The binder covered a loop-rich surface of a chordate Rieske domain-containing protein, where exposed histidines and hydrophobic side chains lay alongside lysines and arginines. All structures and binding effects described here were predicted by computer, not measured.

Target sequence: MDEAVSAAPFPDPRSSAQEAVQVCTEAHLRKEGRWSGQVDGRDVVVFHHQGGSYCMDRICHHAGGPLQDGDIEDIAGHACIVCPWHKIKITLASGESLYRAIDPATIKQRPPKTRWTSKGVKQRMHTAEIRNGNVYVTLSNNEQKVDSDYYYSEEYKKLVSSSKRGTT

Starting minibinder, 71 residues: GRKKMSDKEFKEYMREIKKELKGKKNYDENYEVYKKFAKEKGIDKKDVEYLKDYQEYGEEGVELYSKRLFQ

Computed backbone of the complex, before any changes:
């Protein structure tokens, strides 16, 4: 186990409209395997897995489940976070949702034949990086809409704030 | 006995189901939604129970089976 004894890499402040935000220590991230919280008002989760750090929207695009409570599994050669609600599989590297697609010709077989298939990117990815023993997150400014954006929209916020149903 | 849906009607049927699935926390709650919509379309009880078998494959599996029922 060799710790770096040289100076840490310089930060890159040239990210245009988005600033990196320090969210936790590297030691914390390595010990817990994950961190979740708000960065500039957006709920995100950072996962540390097999030497990589990955940041995405915390709220699952599918039905609103808590990705920070899920397990990480290797699926079709990709490390995925598995949402605890419906076991939606989301790749850590790109935010693609994977599912077991049924071969329609086998739909009456038990079990039917399946193959892992991507629905494309469904969870917005952000940048996580480790510098000088700390973890930094830069929120995505990609204009292309992603399904997880719904849970951070004004439409969703109004829906939640206007609900009159109490929890017991 | 059940009526066949046009492609447009089926897309709307699935869209309304997907909308109602938001916030459901497990497959049992999802099944209640599927059951409600299927009952409104006159699906017999045996075919509704079969939807439960396809929940393991997510909404995509349920959609595939539902397409067979209505188209």
């Amino acid at each position: 186990m060799d710790e770096a004894v040289s100076a840490a890499p310089f930060p890159d402040p040239r990210s245009s409209a988005q600033e990196a935000v320090q969210v936790c220590t590297e030691a914390h991230l390595r010990k817990e395997g994950r961190w979740s919280g708000q960065v500039d008002g957006r709920d995100v989760v950072v996962f540390h897995h097999q030497g990589g750090s990955y940041c995405m929207d915390r709220i699952c695009h599918h039905a609103g489940g808590p990705l920070q409570d899920g397990d990480i599994e290797d699926i079709a050669g990709h490390a995925c976070i598995v949402c605890p609600w419906h076991k939606i599989k989301i790749t850590l590297a790109s935010g693609e949702s994977l599912y077991r697609a049924i071969d329609p010709a086998t739909i009456k077989q038990r079990p039917p034949k399946t193959r892992w298939t991507s629905k494309g990117v469904k969870q917005r990815m952000h940048t996580a990086e480790i510098r000088n023993g700390n973890v930094y997150v830069t929120l995505s400014n990609n204009e292309q809409k992603v399904d997880s954006d719904y849970y951070y929209s004004e439409e969703y916020k109004k829906l939640v704030s206007s609900s009159k149903r109490g929890t017991t | 006995g059940r009526k066949k849906m046009s492609d447009k009607e089926f897309k709307e049927y699935m869209r309304e189901i997907k909308k109602e699935l938001k916030g459901k926390k497990n497959y049992d709650e999802n099944y209640e939604v599927y059951k409600k919509f299927a009952k409104e379309k006159g699906i017999d009880k045996k075919d509704v129970e079969y939807l439960k078998d396809y929940q393991e494959y997510g909404e995509e599996g349920v959609e595939l089976y539902s397409k067979r029922l209505f188209q």

At the start, the binder's Lys24, Lys25, Tyr27 and Asn30 gathered around the target's Trp85 and His86. Binder Tyr54, Tyr57, Leu64 and Arg68 covered the region around target Ile102 and Ile107, while binder Glu56, Glu59 and Glu60 paired with target Arg100, His62 and Lys119, respectively. Each mutant was made from the best binder so far, called the baseline, and compared with it.

## Mutant 1

Changing asparagine 30 to aspartate, tyrosine 54 to tryptophan and glutamate 59 to isoleucine raised predicted affinity. Asp30 kept the hydrogen bond to the target's His86, which a charged acceptor may strengthen. Trp54 still lay against target Ile102 and Ile107 but lost tyrosine's hydrogen bonds to the Ile107 backbone and Arg110, while Ile59 gave up the bond to target His62. No single replacement could be credited, and all three entered the baseline.

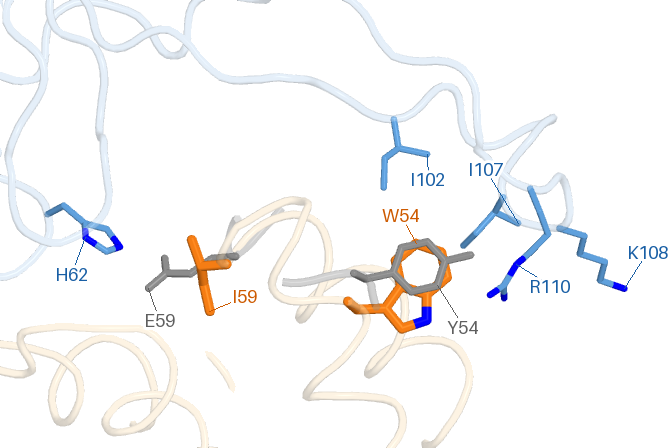
Tyrosine 54 to tryptophan and glutamate 59 to isoleucine, with old side chains gray, new ones orange, and target residues including His62, Ile107 and Arg110 blue. Only one of the repeated predictions is pictured each time, with dashes for its possible hydrogen bonds; some don't hold up in repeat predictions, and the text doesn't count them.

## Mutant 2

With isoleucine 59 to glutamate and arginine 68 to tyrosine, computed binding stayed about level. Glu59 regained its hydrogen bond to target His62, and Tyr68 rested on target Ile107 and Lys108 without arginine's positive charge. Binder Lys22, however, lost a hydrogen bond to the His62 backbone, possibly offsetting those gains. The baseline was kept.

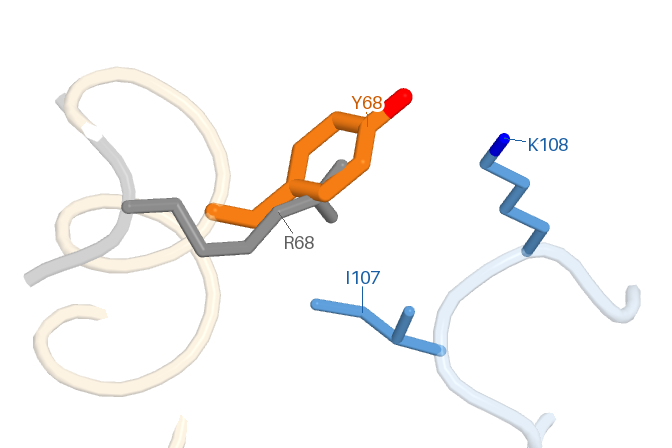
Arginine 68 to tyrosine, beside target Ile107 and Lys108.

## Mutant 3

The combination of asparagine 26 to threonine, glutamate 56 to serine and isoleucine 59 to valine was predicted to bind more weakly and was dropped. All three positions only grazed the target in the baseline, so the contacts explained little. Ser56 made no lasting contact, and removing a negative charge near the target's Arg100 may have cost some attraction.

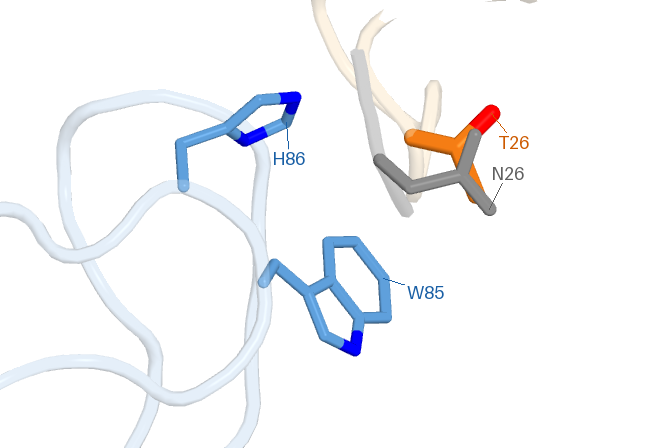
Asparagine 26 to threonine, near target Trp85 and His86.

## Mutant 4

Reverting aspartate 30 to asparagine and tryptophan 54 to tyrosine lowered predicted affinity, so the baseline stood. Asn30 still bonded to target His86, and Tyr54 even added a hydrogen bond to the backbone of target Ile107. The contacts did not account for the decline, though the lost charge at position 30 was one possible cause.

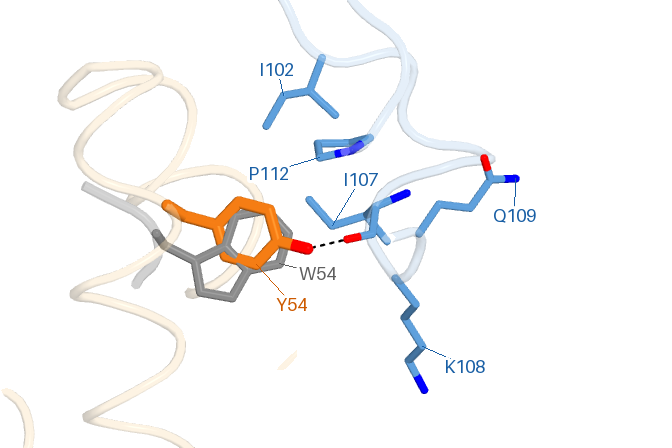
Tryptophan 54 to tyrosine, with target Ile102, Ile107 and their neighbours.

## Mutant 5

Computed binding fell sharply with tyrosine 27 to aspartate, tyrosine 57 to asparagine and leucine 64 to phenylalanine, and none was kept. In the baseline, Tyr27 had leaned on target His86, Tyr57 on target Arg100, Ile102, Pro112 and Thr114, and Leu64 on target Ile102 and Ile107. The mutant could not be placed reliably on the target. Losing two aromatic rings was a plausible cause, but the three effects could not be separated.

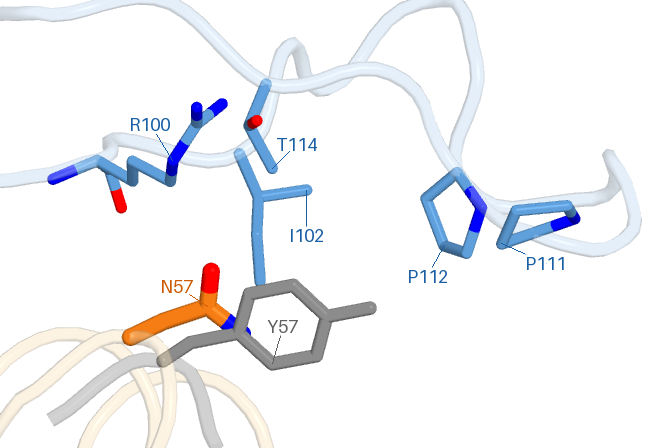
Tyrosine 57 to asparagine, among target Arg100, Ile102, Pro112 and Thr114.

## Mutant 6

A mutant carrying tryptophan 54 to tyrosine and isoleucine 59 to glutamate was predicted to bind more tightly and became the baseline. Tyr54, in helix 3, hydrogen-bonded to both the target's Ile107 backbone and Arg110, which tryptophan had not done. Glu59 lay against target His62 and bonded to it, and binder Leu64 reached target Pro104. This design differed from the start only by Asp30, suggesting that aspartate was useful in this setting.

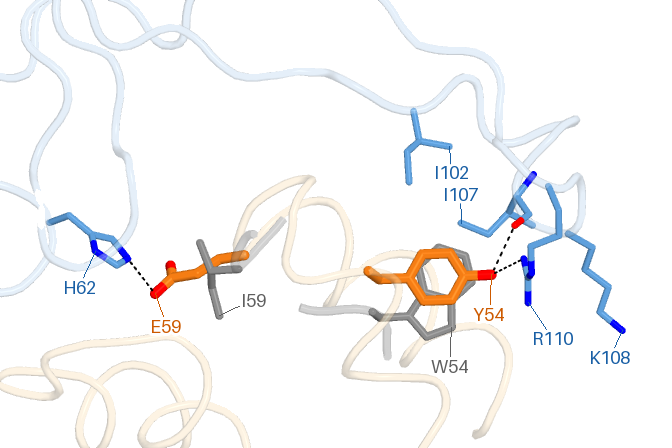
Tryptophan 54 to tyrosine and isoleucine 59 to glutamate, with target His62, Ile102, Ile107 and Arg110.

## Mutant 7

Together, lysine 22 to leucine and glutamate 60 to tyrosine were predicted to be severely damaging and were discarded. Leu22 settled against the target's Tyr150, Tyr151 and Tyr156, whereas lysine had made only glancing contacts. Tyr60 stayed on target Tyr99 but lost the salt bridge to target Lys119, which binder Glu59 took over. Binder Glu56 and Tyr57 also let go of target Arg100, and binder Lys24 of target His86, so the new packing may have come at the expense of the wider interface.

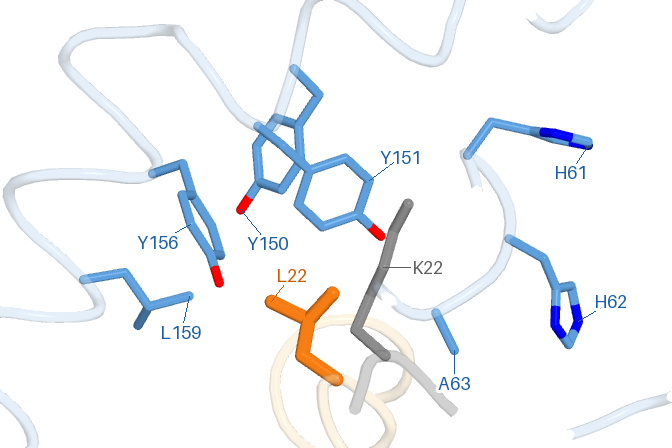
Lysine 22 to leucine, near target His62, Tyr150, Tyr151 and Tyr156.

## Mutant 8

On its own, arginine 68 to tyrosine was predicted to be advantageous, and it was carried forward. Arginine had held a positive charge in helix 4 close to the target's Lys108. Tyrosine kept the packing on target Ile107 and Lys108, added a hydrogen bond to that lysine and presumably relieved the repulsion. Binder Tyr50 and Tyr65 also gained contacts with target Arg110 and Ile107, respectively. The same replacement had been part of the neutral mutant 2, so its value may depend on context.

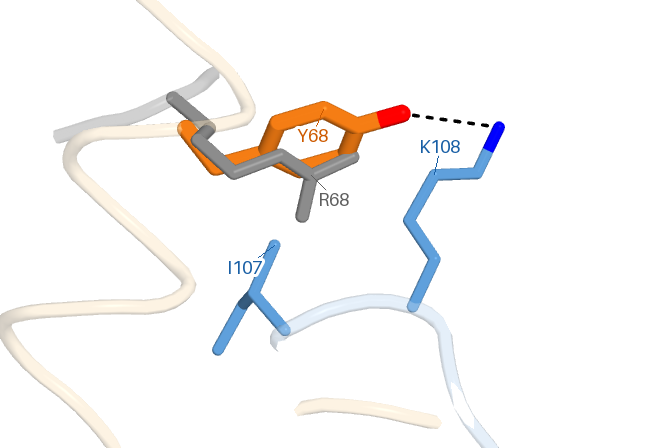
Arginine 68 to tyrosine, with target Ile107 and Lys108.

## Mutant 9

Predicted affinity was far lower after changing glutamate 60 to methionine and leucine 64 to methionine, and neither was retained. Met60 still touched target Tyr99 and Lys119, and Met64 kept leucine's target partners, Ile102, Pro104 and Ile107. The evident loss was the salt bridge to Lys119. That suggested packing could not substitute for charge, although the more flexible side chain at 64 may have contributed.

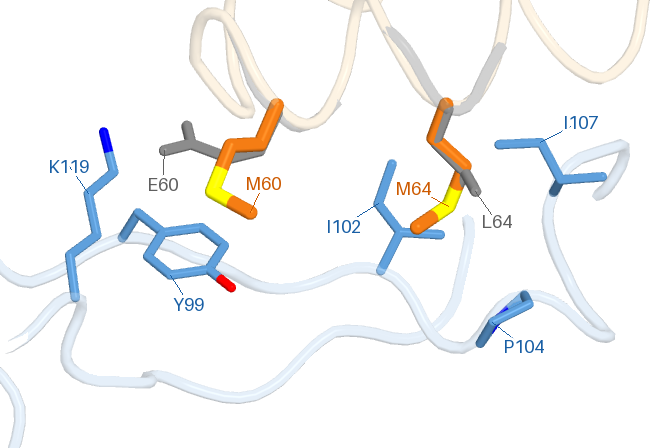
Leucine 64 to methionine and glutamate 60 to methionine, with target Tyr99, Ile102, Pro104, Ile107 and Lys119.

## Mutant 10

Computed binding went up with aspartate 30 to asparagine and alanine 38 to leucine, and both joined the baseline. Position 30 bonded to target His86 either way, position 38 had no stable target contact in either form, and binder Tyr50 lost its packing on target Arg110. The contacts therefore left the gain unexplained. Leucine might have steadied helix 2 within the binder's fold, but it was not tested alone.

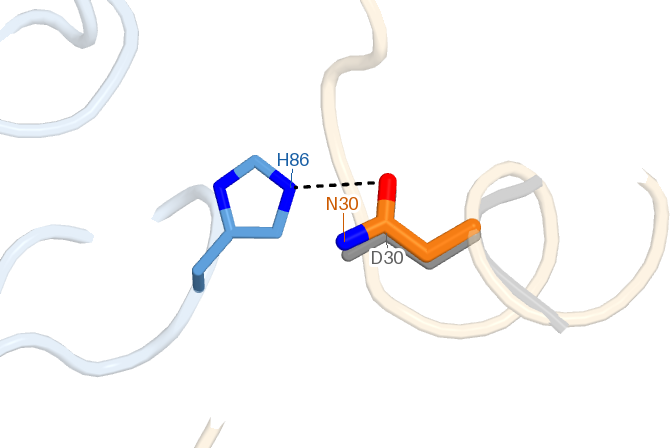
Aspartate 30 to asparagine, beside target His86.

## Mutant 11

The single replacement of glutamate 60 to phenylalanine lowered predicted affinity steeply and was rejected. Glutamate had packed against target Tyr99 and Lys119 while pairing with the lysine's charge. With a bulky, neutral ring there, no trustworthy complex emerged. This isolated position 60 and supported the inference that its salt bridge mattered.

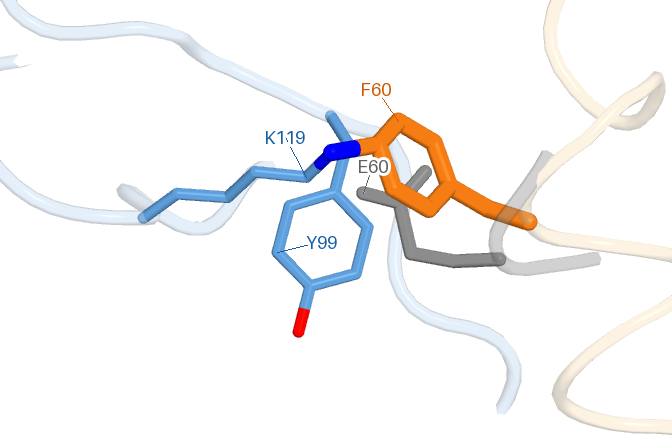
Glutamate 60 to phenylalanine, beside target Tyr99 and Lys119.

## Mutant 12

Changing leucine 38 to alanine and tyrosine 54 to isoleucine was predicted to be tolerated, with no clear gain or loss, so the baseline remained. Ile54 held on to target Ile102 but lost tyrosine's contacts with target Ile107 and Arg110. New interactions may have compensated: binder Asp47 formed a salt bridge with Arg110, the backbone of binder Asn26 bonded to target His86, and binder Tyr27 met target Lys87.

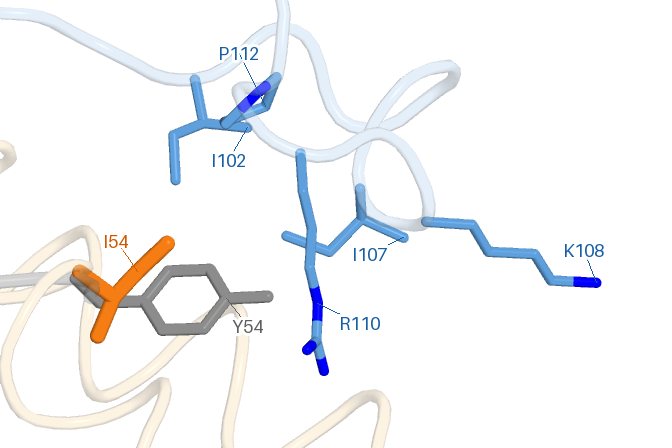
Tyrosine 54 to isoleucine, with target Ile102, Ile107 and Arg110.

## Mutant 13

With tyrosine 57 to aspartate, the design was predicted to bind much more weakly and was set aside. The ring of this loop residue had nestled among the target's Arg100, Ile102, Pro112 and Thr114, and without it the binder had no dependable placement. Aspartate might seem a natural partner for Arg100, but it was probably too small and polar to cover that patch.

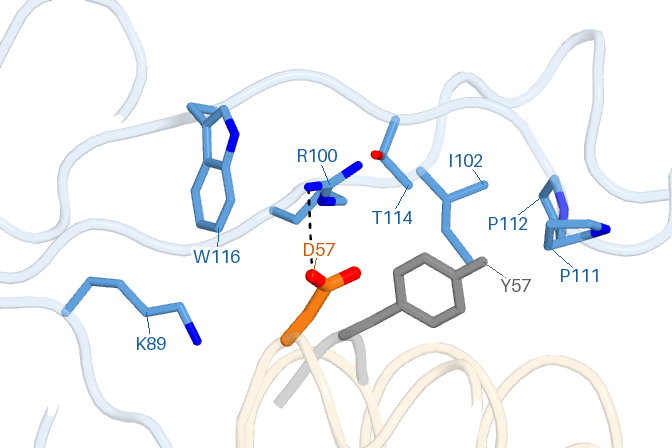
Tyrosine 57 to aspartate, among target Arg100, Ile102, Pro112 and Thr114.

## Mutant 14

Combining lysine 25 to glutamate, tyrosine 54 to tryptophan and glutamate 60 to tryptophan sent computed binding far down, leaving the baseline unchanged. The bound arrangement was too uncertain to assign new contacts. Since Trp54 had served in an earlier baseline, suspicion fell mainly on the loss of Glu60's salt bridge to target Lys119. Replacing Lys25, which had lain against target Trp85, may have added to the cost.

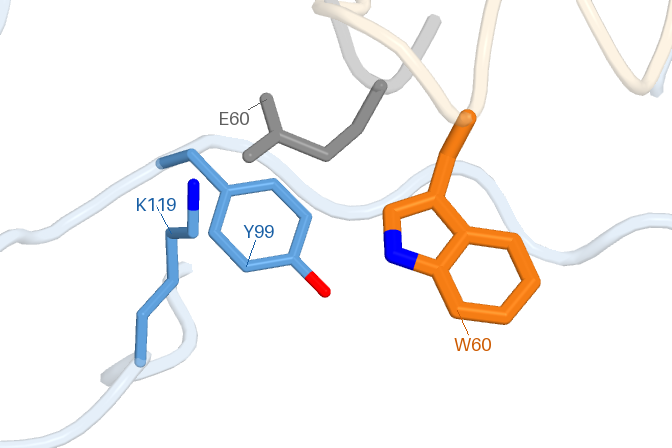
Glutamate 60 to tryptophan, with the mutant laid onto the baseline's pose beside target Tyr99 and Lys119.

## Mutant 15

The pairing of tyrosine 57 to valine with glutamate 60 to methionine was predicted to be very damaging and was not adopted. No convincing binding mode was found. Both new side chains were hydrophobic, but valine probably could not span the target surface from Arg100 to Pro112, and methionine offered no charge to target Lys119.

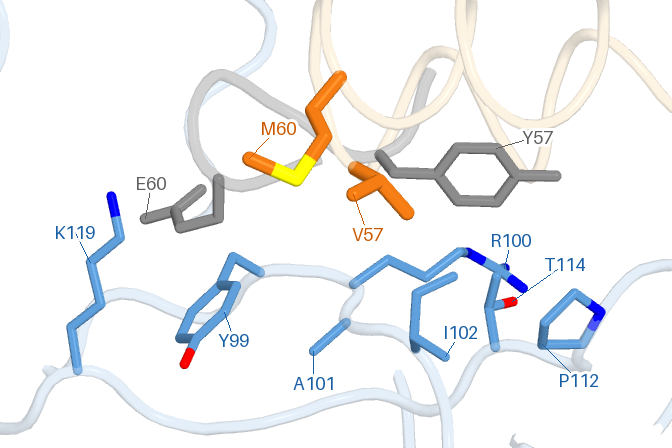
Tyrosine 57 to valine and glutamate 60 to methionine, with target Tyr99, Arg100, Ile102, Pro112 and Lys119.

## Mutant 16

Changing tyrosine 57 to phenylalanine gave a much lower predicted affinity, and tyrosine stayed. Only a hydroxyl was removed, yet the binder's position on the target became uncertain. Tyr57 had shown packing against target Arg100, Ile102, Pro112 and Thr114 but no hydrogen bond to them, so the contacts did not explain a loss this large. The hydroxyl may have completed the fit or supported the binder's loop.

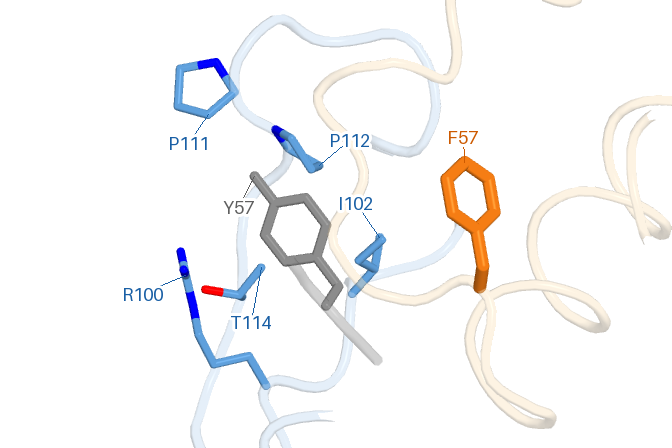
Tyrosine 57 to phenylalanine, with the mutant laid onto the baseline's pose among target Arg100, Ile102, Pro112 and Thr114.

## What the predictions favored

The best design overall was mutant 10: GRKKMSDKEFKEYMREIKKELKGKKNYDENYEVYKKFLKEKGIDKKDVEYLKDYQEYGEEGVELYSKYLFQ

It was predicted to bind far more tightly than the start, with a confidently modelled interface. Its only net replacements were alanine 38 to leucine and arginine 68 to tyrosine.

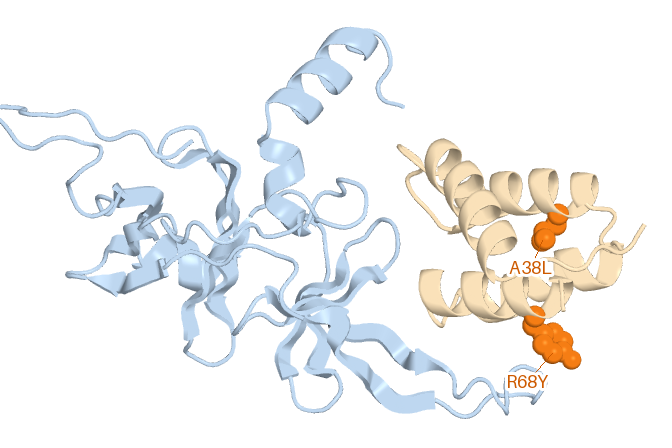
The whole final complex, with the target pale blue, the binder pale orange and the side chains that differ from the start as orange spheres.

Above all, the predictions favored a binder with tyrosine at 57, against the target's Arg100, Ile102, Pro112 and Thr114, and glutamate at 60, paired with target Lys119. Every mutant that altered either fared far worse. Around target Ile102 and Ile107, they favored hydrophobic cover from binder Tyr54, Leu64 and Tyr68. Position 54 also accepted tryptophan or isoleucine alongside other replacements, while Leu64 was never varied alone.

At target Trp85 and His86, the favored designs kept binder Lys25 and Tyr27, with a small hydrogen-bonding residue at 30, either asparagine or aspartate. Binder Leu38 may have helped from outside the interface. The predictions argued against a positive charge beside target Lys108, against trading the charge of binder Glu60 for hydrophobic bulk, and against replacing binder Tyr57, even with phenylalanine.